# Designing a minibinder against a lipocalin-like protein

The target was a lipocalin-like domain-containing protein from Gammaproteobacteria, and the sequence used may represent just one of its domains.

Target sequence: MSEKIDDFRFVHVSNTYSQNAEGQLVSQVNMKSETDMAVYGEVWSTLTFLQNYETPDAESGEVSFAGEAFHSDGTKTIGFQKGTWKKAGNHVWELEMVGKDSREGDLKTVSRISLETLIWEGSVFRL

Starting binder, 69 residues: KNTTSIEAEKNGYAYRFIYDSLGKKAIVYVKEITEENKENIMFTGSPKDTYKVDSLEEFEELVKEYLSQ

Predicted complex (target, then binder):
Amino acid sequence: MSEKIDDFRFVHVSNTYSQNAEGQLVSQVNMKSETDMAVYGEVWSTLTFLQNYETPDAESGEVSFAGEAFHSDGTKTIGFQKGTWKKAGNHVWELEMVGKDSREGDLKTVSRISLETLIWEGSVFRL
Amino acid sequence: KNTTSIEAEKNGYAYRFIYDSLGKKAIVYVKEITEENKENIMFTGSPKDTYKVDSLEEFEELVKEYLSQ
């Protein structure tokens, strides 16, 4: 049973790159809500992608999310998700992640991110 | 579990009503249905209205009243 909690549209803020101990490229893509979300308010977040040096054109891989929502009443929500990305076009990736946040509990997101538009958008479902 | 929602369509518009039991509010999204979006309506951007609502019963009455316009 999957109840949709919300739809979202985040805009790109910045990227940060590093190399981890396994030699992988760590790409941290910072995203924020385009406008305040109804339930979550203003959201600031990071998507983290891991990419192998030897396979820069891989068709899929791991992604994770960490984020913080600032509500209009001054309270906050913290959320984390893990999942997979897969190529869905020219510099477009589809993401599917599961995780939780401190407000709504267990959840799943299905989304798409594009370098052409610099937009990350999708839907959040209750698990 | 602090959120409950109702979706509806009326007169060429799609609606999403969200009851936030923690925040004691109802949030209303409205989107015009177009040829481009009719297969996948996304309720993003600014909400149309926000109301103070203290219970699920008040939320359900708000939804009925809103859709009767």
């Amino acid at each position: 049973m999957s109840e949709k909690i919300d739809d979202f549209r985040f805009v790109h803020v910045s990227n940060t790159y590093s190399q981890n101990a396994e030699g992988q490229l760590v790409s941290q893509v910072n995203m924020k809500s385009e406008t305040d979300m109804a339930v979550y308010g203003e959201v600031w977040s990071t998507l983290t992608f891991l990419q192998n040096y030897e396979t820069p054109d891989a068709e899929s891989g791991e992604v994770s999310f960490a984020g913080e929502a600032f509500h209009s009443d001054g309270t906050k929500t913290i959320g984390f998700q893990k999942g997979t990305w897969k190529k869905a076009g020219n510099h477009v990736w589809e993401l599917e992640m599961v995780g939780k946040d401190s407000r709504e509990g267990d959840l799943k997101t299905v989304s798409r991110i594009s370098l052409e538009t610099l937009i990350w958008e999708g839907s959040v479902f209750r698990l | 579990k602090n959120t409950t929602s109702i979706e509806a369509e009326k007169n060429g518009y799609a609606y999403r009503f969200i009851y936030d039991s923690l925040g004691k509010k109802a949030i209303v999204y409205v989107k015009e249905i177009t040829e481009e979006n009719k297969e996948n309506i996304m309720f993003t951007g600014s909400p149309k209205d926000t109301y103070k609502v203290d219970s699920l019963e008040e939320f359900e009455e708000l939804v009925k009243e809103y859709l009767s316009q």

The site comprised the target's N-terminal stretch from Glu3 to Arg9, the loop from Thr35 to Val39, the loop bearing Arg103 and Glu104, and the C-terminal strand residues Glu121 to Ser123 and Arg126. The binder met it with three strands and their neighbouring loops.

All structures and binding effects described here were computed, and none was measured. Each mutant was built from the best design so far and compared with it.

## The binder loop beside target Asp7

The combination of M42D and T44L was predicted to weaken binding. Binder Met42 had rested against target Asp7 and Gly122, and Thr44 against target Asp7, Phe8 and Arg9. The mutant could not be placed reliably on the target. An aspartate so near target Asp7 may have been repelled, although the larger leucine could also have been responsible.

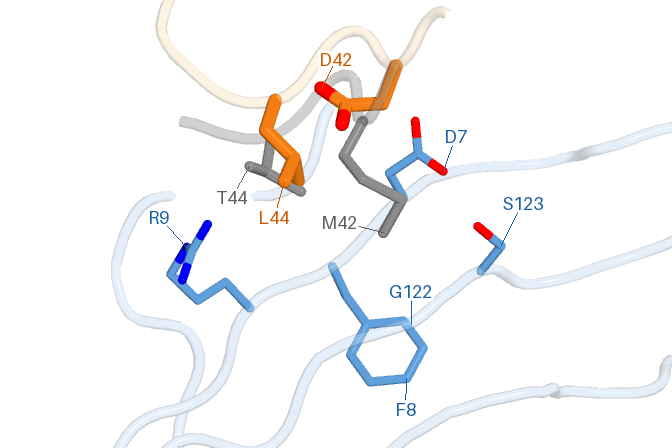
M42D and T44L near target Asp7, Phe8, Arg9 and Gly122, with old side chains in gray, new ones in orange and target residues in blue. Dashes in these pictures mark polar contacts in a single prediction; a bond that most other predictions lack is treated as absent in the text.

With M42L and S46N, binding was predicted to strengthen. Binder Leu42 kept methionine's contacts and also reached target Glu121, while Asn46, like the serine before it, only brushed target Thr35. Elsewhere, binder Arg16 settled against target Lys4, and Tyr29 lost a hydrogen bond to the backbone of target Ala38. A snugger hydrophobic fit at position 42 was a plausible cause, but neither mutation was tested alone. Both were carried forward.

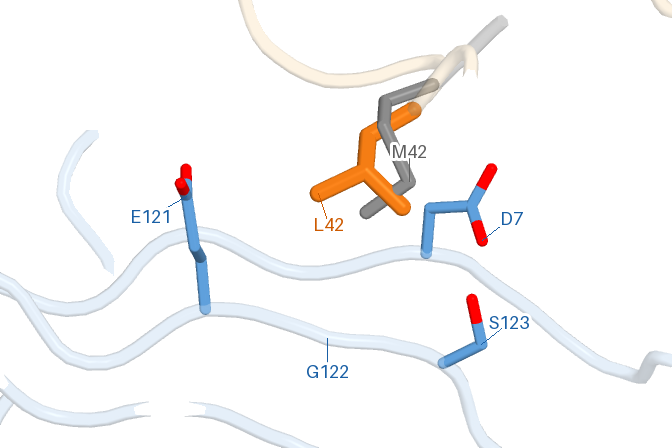
M42L beside target Asp7, Glu121, Gly122 and Ser123.

## The binder's sheet and its flanking loops

R16A with F43W was predicted to weaken binding greatly. Binder Arg16 had hydrogen-bonded to the backbone of target Lys4 and Ile5, despite lying near the like charge of Lys4. Binder Phe43 had used its own backbone to hydrogen-bond with target Asp7. No dependable model of the complex emerged, so the effects of a shortened side chain and an enlarged ring could not be separated.

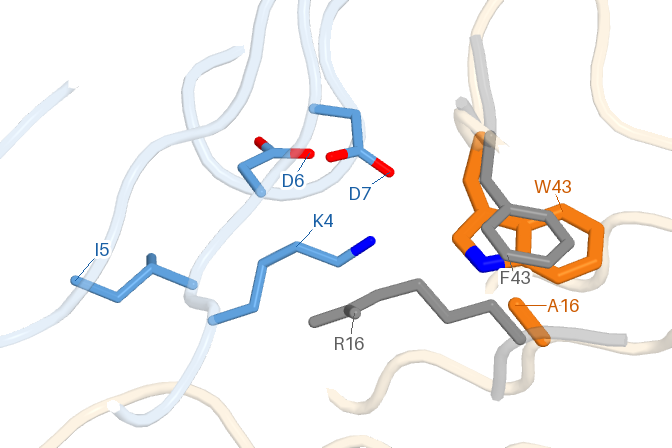
R16A and F43W with target Lys4, Ile5, Asp6 and Asp7.

Weaker binding was predicted for E7V with Y29K. Binder Glu7 had formed a salt bridge with target Lys4, whereas valine made no lasting contact. Binder Tyr29 had lain against target Ala38, but lysine merely grazed Asp36 and Ala38. The backbone hydrogen bond from binder Gly45 to target Thr35 also disappeared. A flexible, charged chain may have covered the small alanine less well than a flat ring.

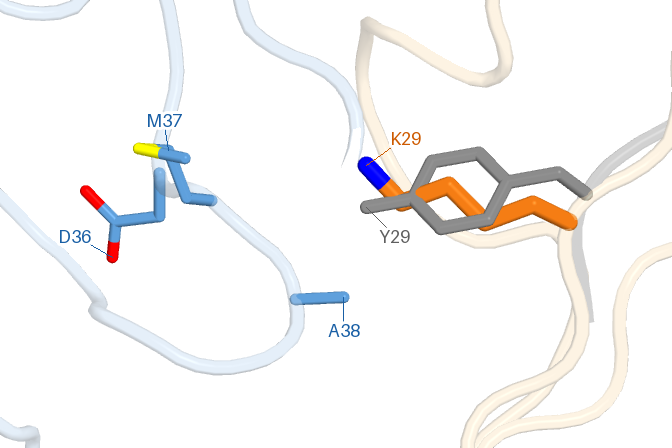
Y29K next to target Asp36, Met37 and Ala38.

The mutant carrying R16Y and F43I was predicted to weaken binding sharply. Its position on the target was uncertain, so nothing showed whether the bonds of binder Arg16 to target Lys4 and Ile5, or of Phe43 to target Asp7, had been replaced. A rigid tyrosine may have fitted poorly, or a beta-branched isoleucine may have reshaped the loop.

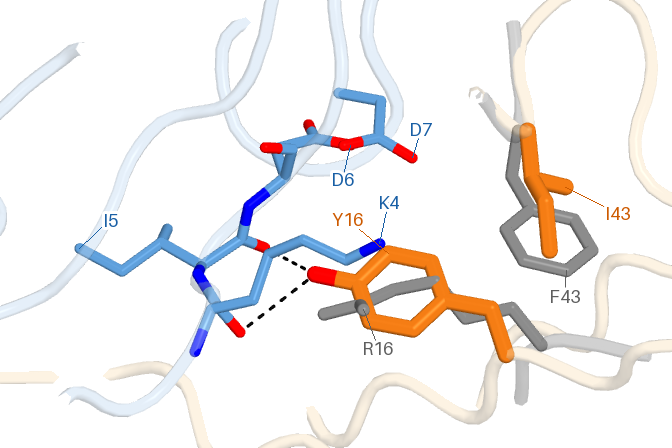
R16Y and F43I alongside target residues Lys4 to Asp7.

For K1F with D20L, the prediction was a large weakening of binding. Binder Lys1 had paired with target Glu3 and leaned on Arg126, while binder Asp20 had formed a salt bridge with target Arg103. The mutant had no well-defined binding position. Hydrophobic side chains can supply neither ion pair, which suggested that charge matching mattered at one or both places.

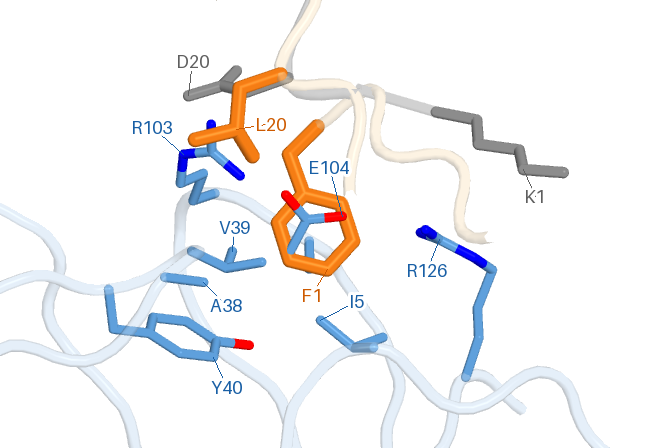
K1F and D20L overlaid on the earlier design's pose, near target Val39, Arg103, Glu104 and Arg126.

E7K together with F43K was predicted to weaken binding severely. The salt bridge from binder Glu7 to target Lys4 gave way to a possible repulsion, and a charged chain replaced the ring of binder Phe43, whose backbone had bonded to target Asp7. Either could have mattered, and the modelled complex was too uncertain to distinguish them.

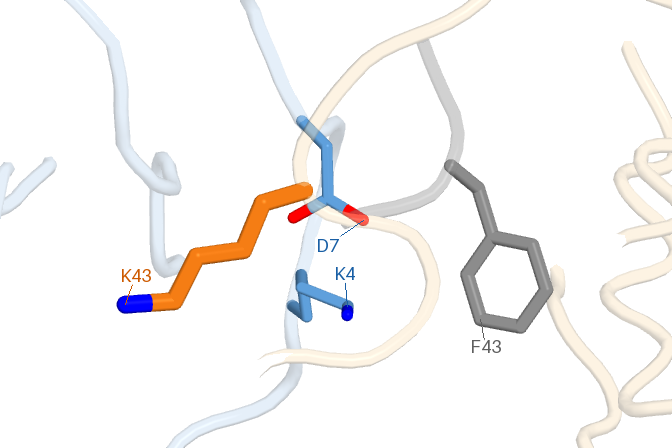
F43K overlaid on the earlier design's pose, with target Lys4 and Asp7.

E7Y with N46T left predicted binding about the same, and the pair was not kept. Neither new side chain held a steady contact, so the salt bridge to target Lys4 and the light touch on target Thr35 were gone. Binder Arg16 lost its hydrogen bond and close contact with target Lys4, while binder Ser5 gained a bond to that residue's backbone. The Glu7 salt bridge therefore appeared dispensable, at least in this setting.

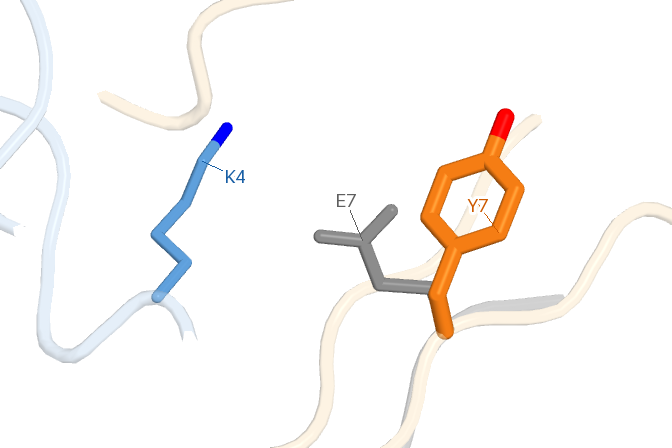
E7Y and target Lys4.

Combining K1L and Y29V was predicted to weaken binding. Binder Leu1 still lay against target Arg126 but could not form the salt bridge with Glu3. Binder Val29 hardly reached target Ala38, which tyrosine had covered. Closer contact between binder Asn46 and target Thr35 evidently did not compensate. Both the missing charge and the missing ring were plausible causes.

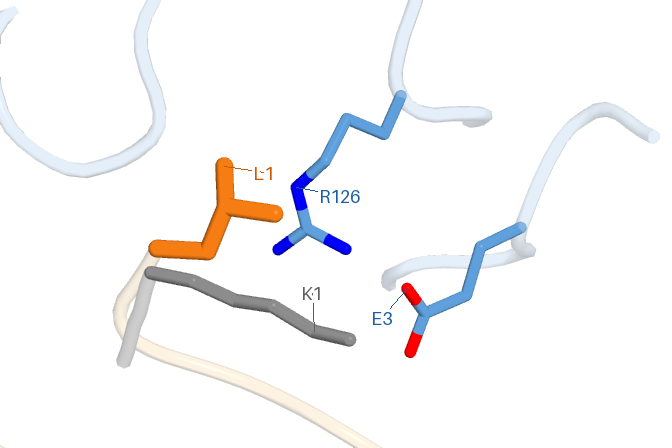
K1L with target Glu3 and Arg126.

## Around target Lys4 and Thr35

A large drop in binding was predicted for T4R with S5D. Binder Thr4 and Ser5 had only skimmed target Glu3 and Lys4, respectively. Although the new charges looked complementary to those neighbours, the mutant found no reliable placement. The old contacts did not explain so large an effect.

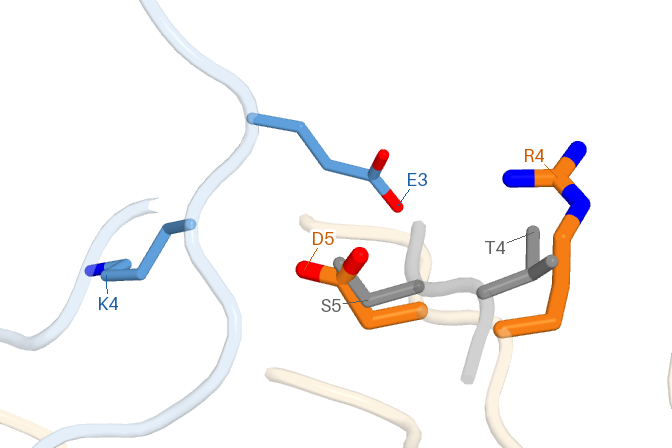
T4R and S5D near target Glu3 and Lys4.

E7R alone was predicted to weaken binding. Binder Glu7 had paired with target Lys4, whereas arginine made no persistent contact. Because the tyrosine mutant had lost the same salt bridge with little net effect, placing a positive charge near Lys4 seemed the likelier problem.

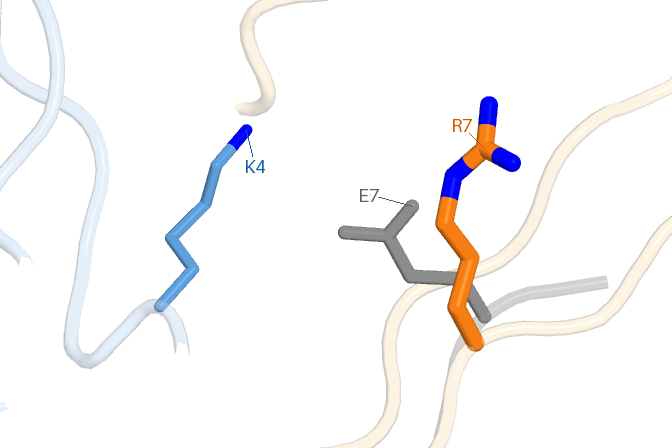
E7R beside target Lys4.

The single mutation G45Y was predicted to weaken binding drastically. The backbone of binder Gly45 had hydrogen-bonded to target Thr35, and with tyrosine there the complex could not be modelled with confidence. Glycine allows close approach and unusual backbone angles, so the loop probably lacked either the room or the geometry for a bulky residue.

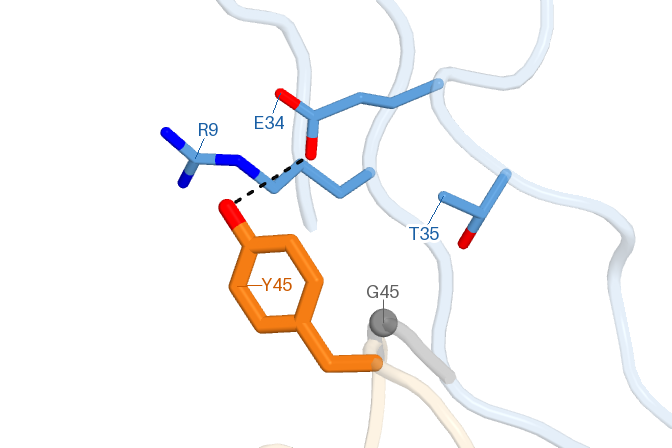
G45Y among target Arg9, Glu34 and Thr35.

On its own, R16Q was predicted to strengthen binding, and it was carried forward. Binder Gln16 gave up arginine's hydrogen bonds to the backbone of target Lys4 and Ile5, and only lightly touched Lys4, Asp6 and Asp7. However, it also removed a positive charge from beside Lys4. Binder Asn2 gained a backbone hydrogen bond to target Arg103, Thr3 shifted from target Val39 to Ile5, and binder Glu7 came near the like charge of target Asp7. Relief of repulsion at Lys4 and the resettled binder N-terminus may have outweighed the losses.

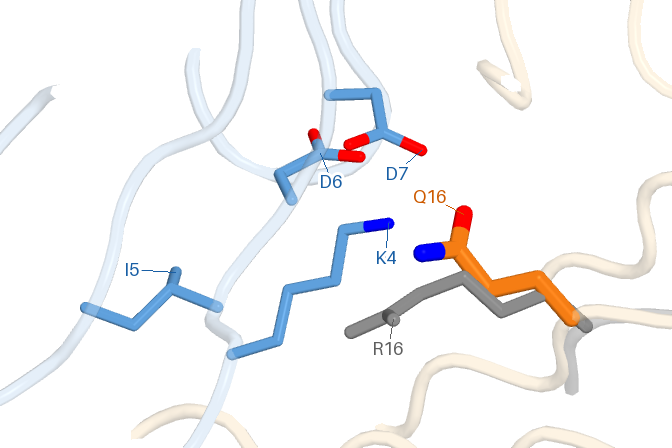
R16Q facing target Lys4, Ile5, Asp6 and Asp7.

## The surface from target Ile5 to Ala38

I18P with L22D was predicted to weaken binding greatly. Binder Ile18 had sat against target Ala38, and Leu22 against target Arg103. The mutant's arrangement on the target was unresolved. Proline lacks a backbone amide hydrogen and may have disrupted the binder's second strand, though the loss of leucine's nonpolar contact could also have contributed.

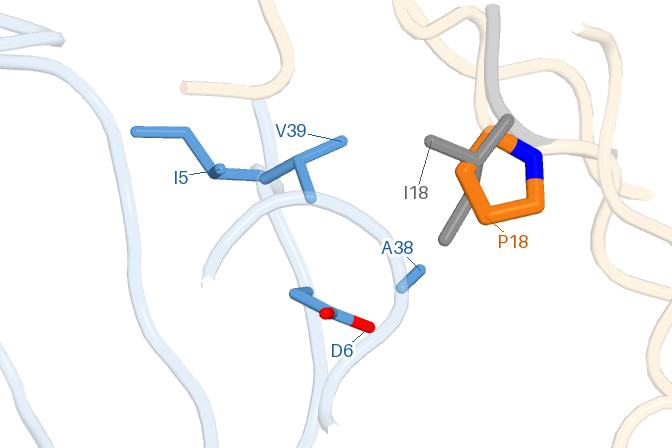
I18P overlaid on the earlier design's pose, near target Ile5, Asp6, Ala38 and Val39.

S5V with E7I was predicted to strengthen binding, and both mutations were kept. Binder Ser5 had only grazed the target, whereas valine nestled against target Lys4 and Ile5. Binder Ile7 kept glutamate's close contact with Lys4, giving up the salt bridge but also the like charge near target Asp7. Binder Gln16 gained a hydrogen bond to Lys4. Both new residues favor strands and could cover the hydrocarbon part of the lysine, which may explain their joint benefit.

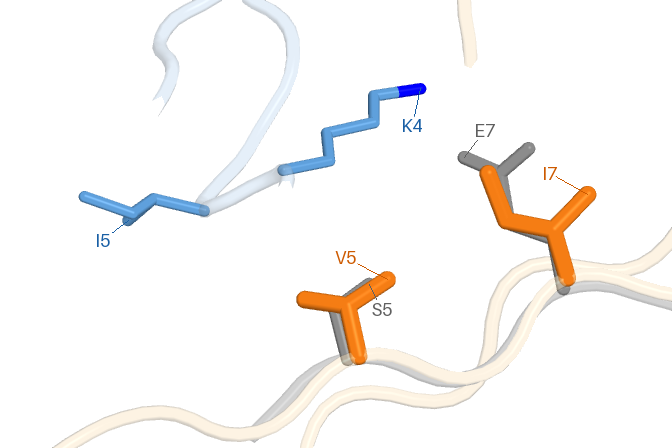
S5V and E7I against target Lys4 and Ile5.

Much weaker binding was predicted for I18M with F43Y. Binder Met18 kept isoleucine's contact with target Ala38 and added Asp6 and Val39, while Tyr43 retained the backbone hydrogen bond to target Asp7. Binder Thr3 regained target Val39, but Val5 lost its contact with target Lys4 and Asp20 its contact with target Val39. These modest shifts did not account for the size of the loss.

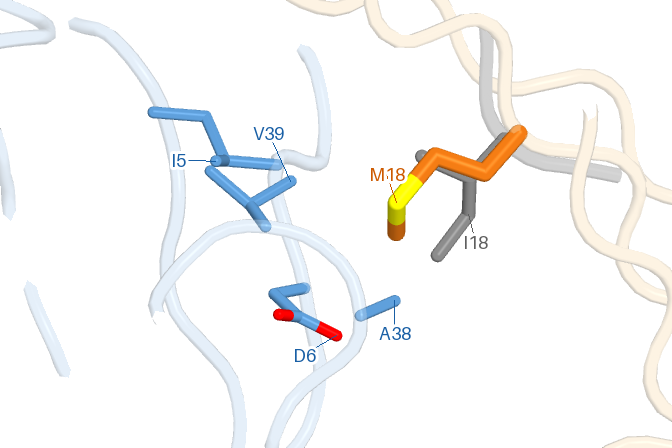
I18M with target Ile5, Asp6, Ala38 and Val39.

## What the target favors

The best design overall carried S5V, E7I, R16Q, M42L and S46N. It was predicted to bind far more strongly than the starting binder, with a confidently modelled interface.

Final sequence: KNTTVIIAEKNGYAYQFIYDSLGKKAIVYVKEITEENKENILFTGNPKDTYKVDSLEEFEELVKEYLSQ

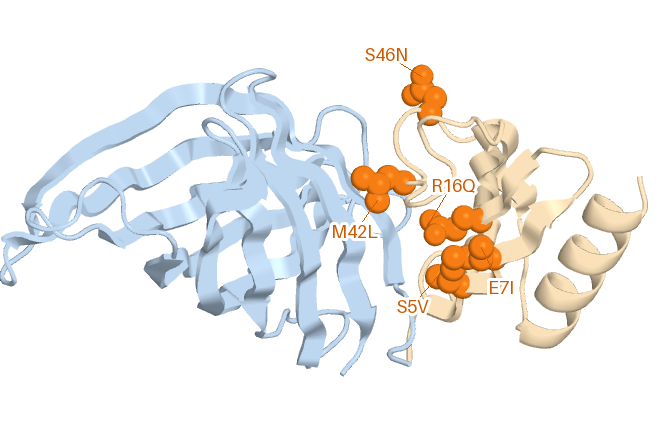
The final complex, with the target in pale blue, the binder in pale orange and side chains that differ from the start as orange spheres.

Around target Lys4 and Ile5, the predictions favored branched hydrophobic residues at binder positions 5 and 7, introduced together, and a neutral, polar glutamine at 16. They disfavored arginine at 7 or 16. Nearby, binder Lys1 paired with target Glu3, Asp20 paired with target Arg103, and Asn2 and Thr3 provided hydrogen bonds in the region of target Arg103, Glu104 and Arg126. Binder Ile18, Ile27 and Tyr29 covered target Ala38.

In the binder loop, the predictions favored Leu42 against target Asp7, Glu121 and Gly122, with Phe43, Thr44 and Gly45 left intact. The clearest thing to avoid there was bulk at position 45. Every mutant that changed Lys1, Ile18, Tyr29 or Phe43 was also predicted to bind more weakly, although each carried a second mutation. Overall, the predictions favored nonpolar cover and no added positive charge around target Lys4, with the salt bridges to Glu3 and Arg103 and the loop's backbone hydrogen bonds preserved.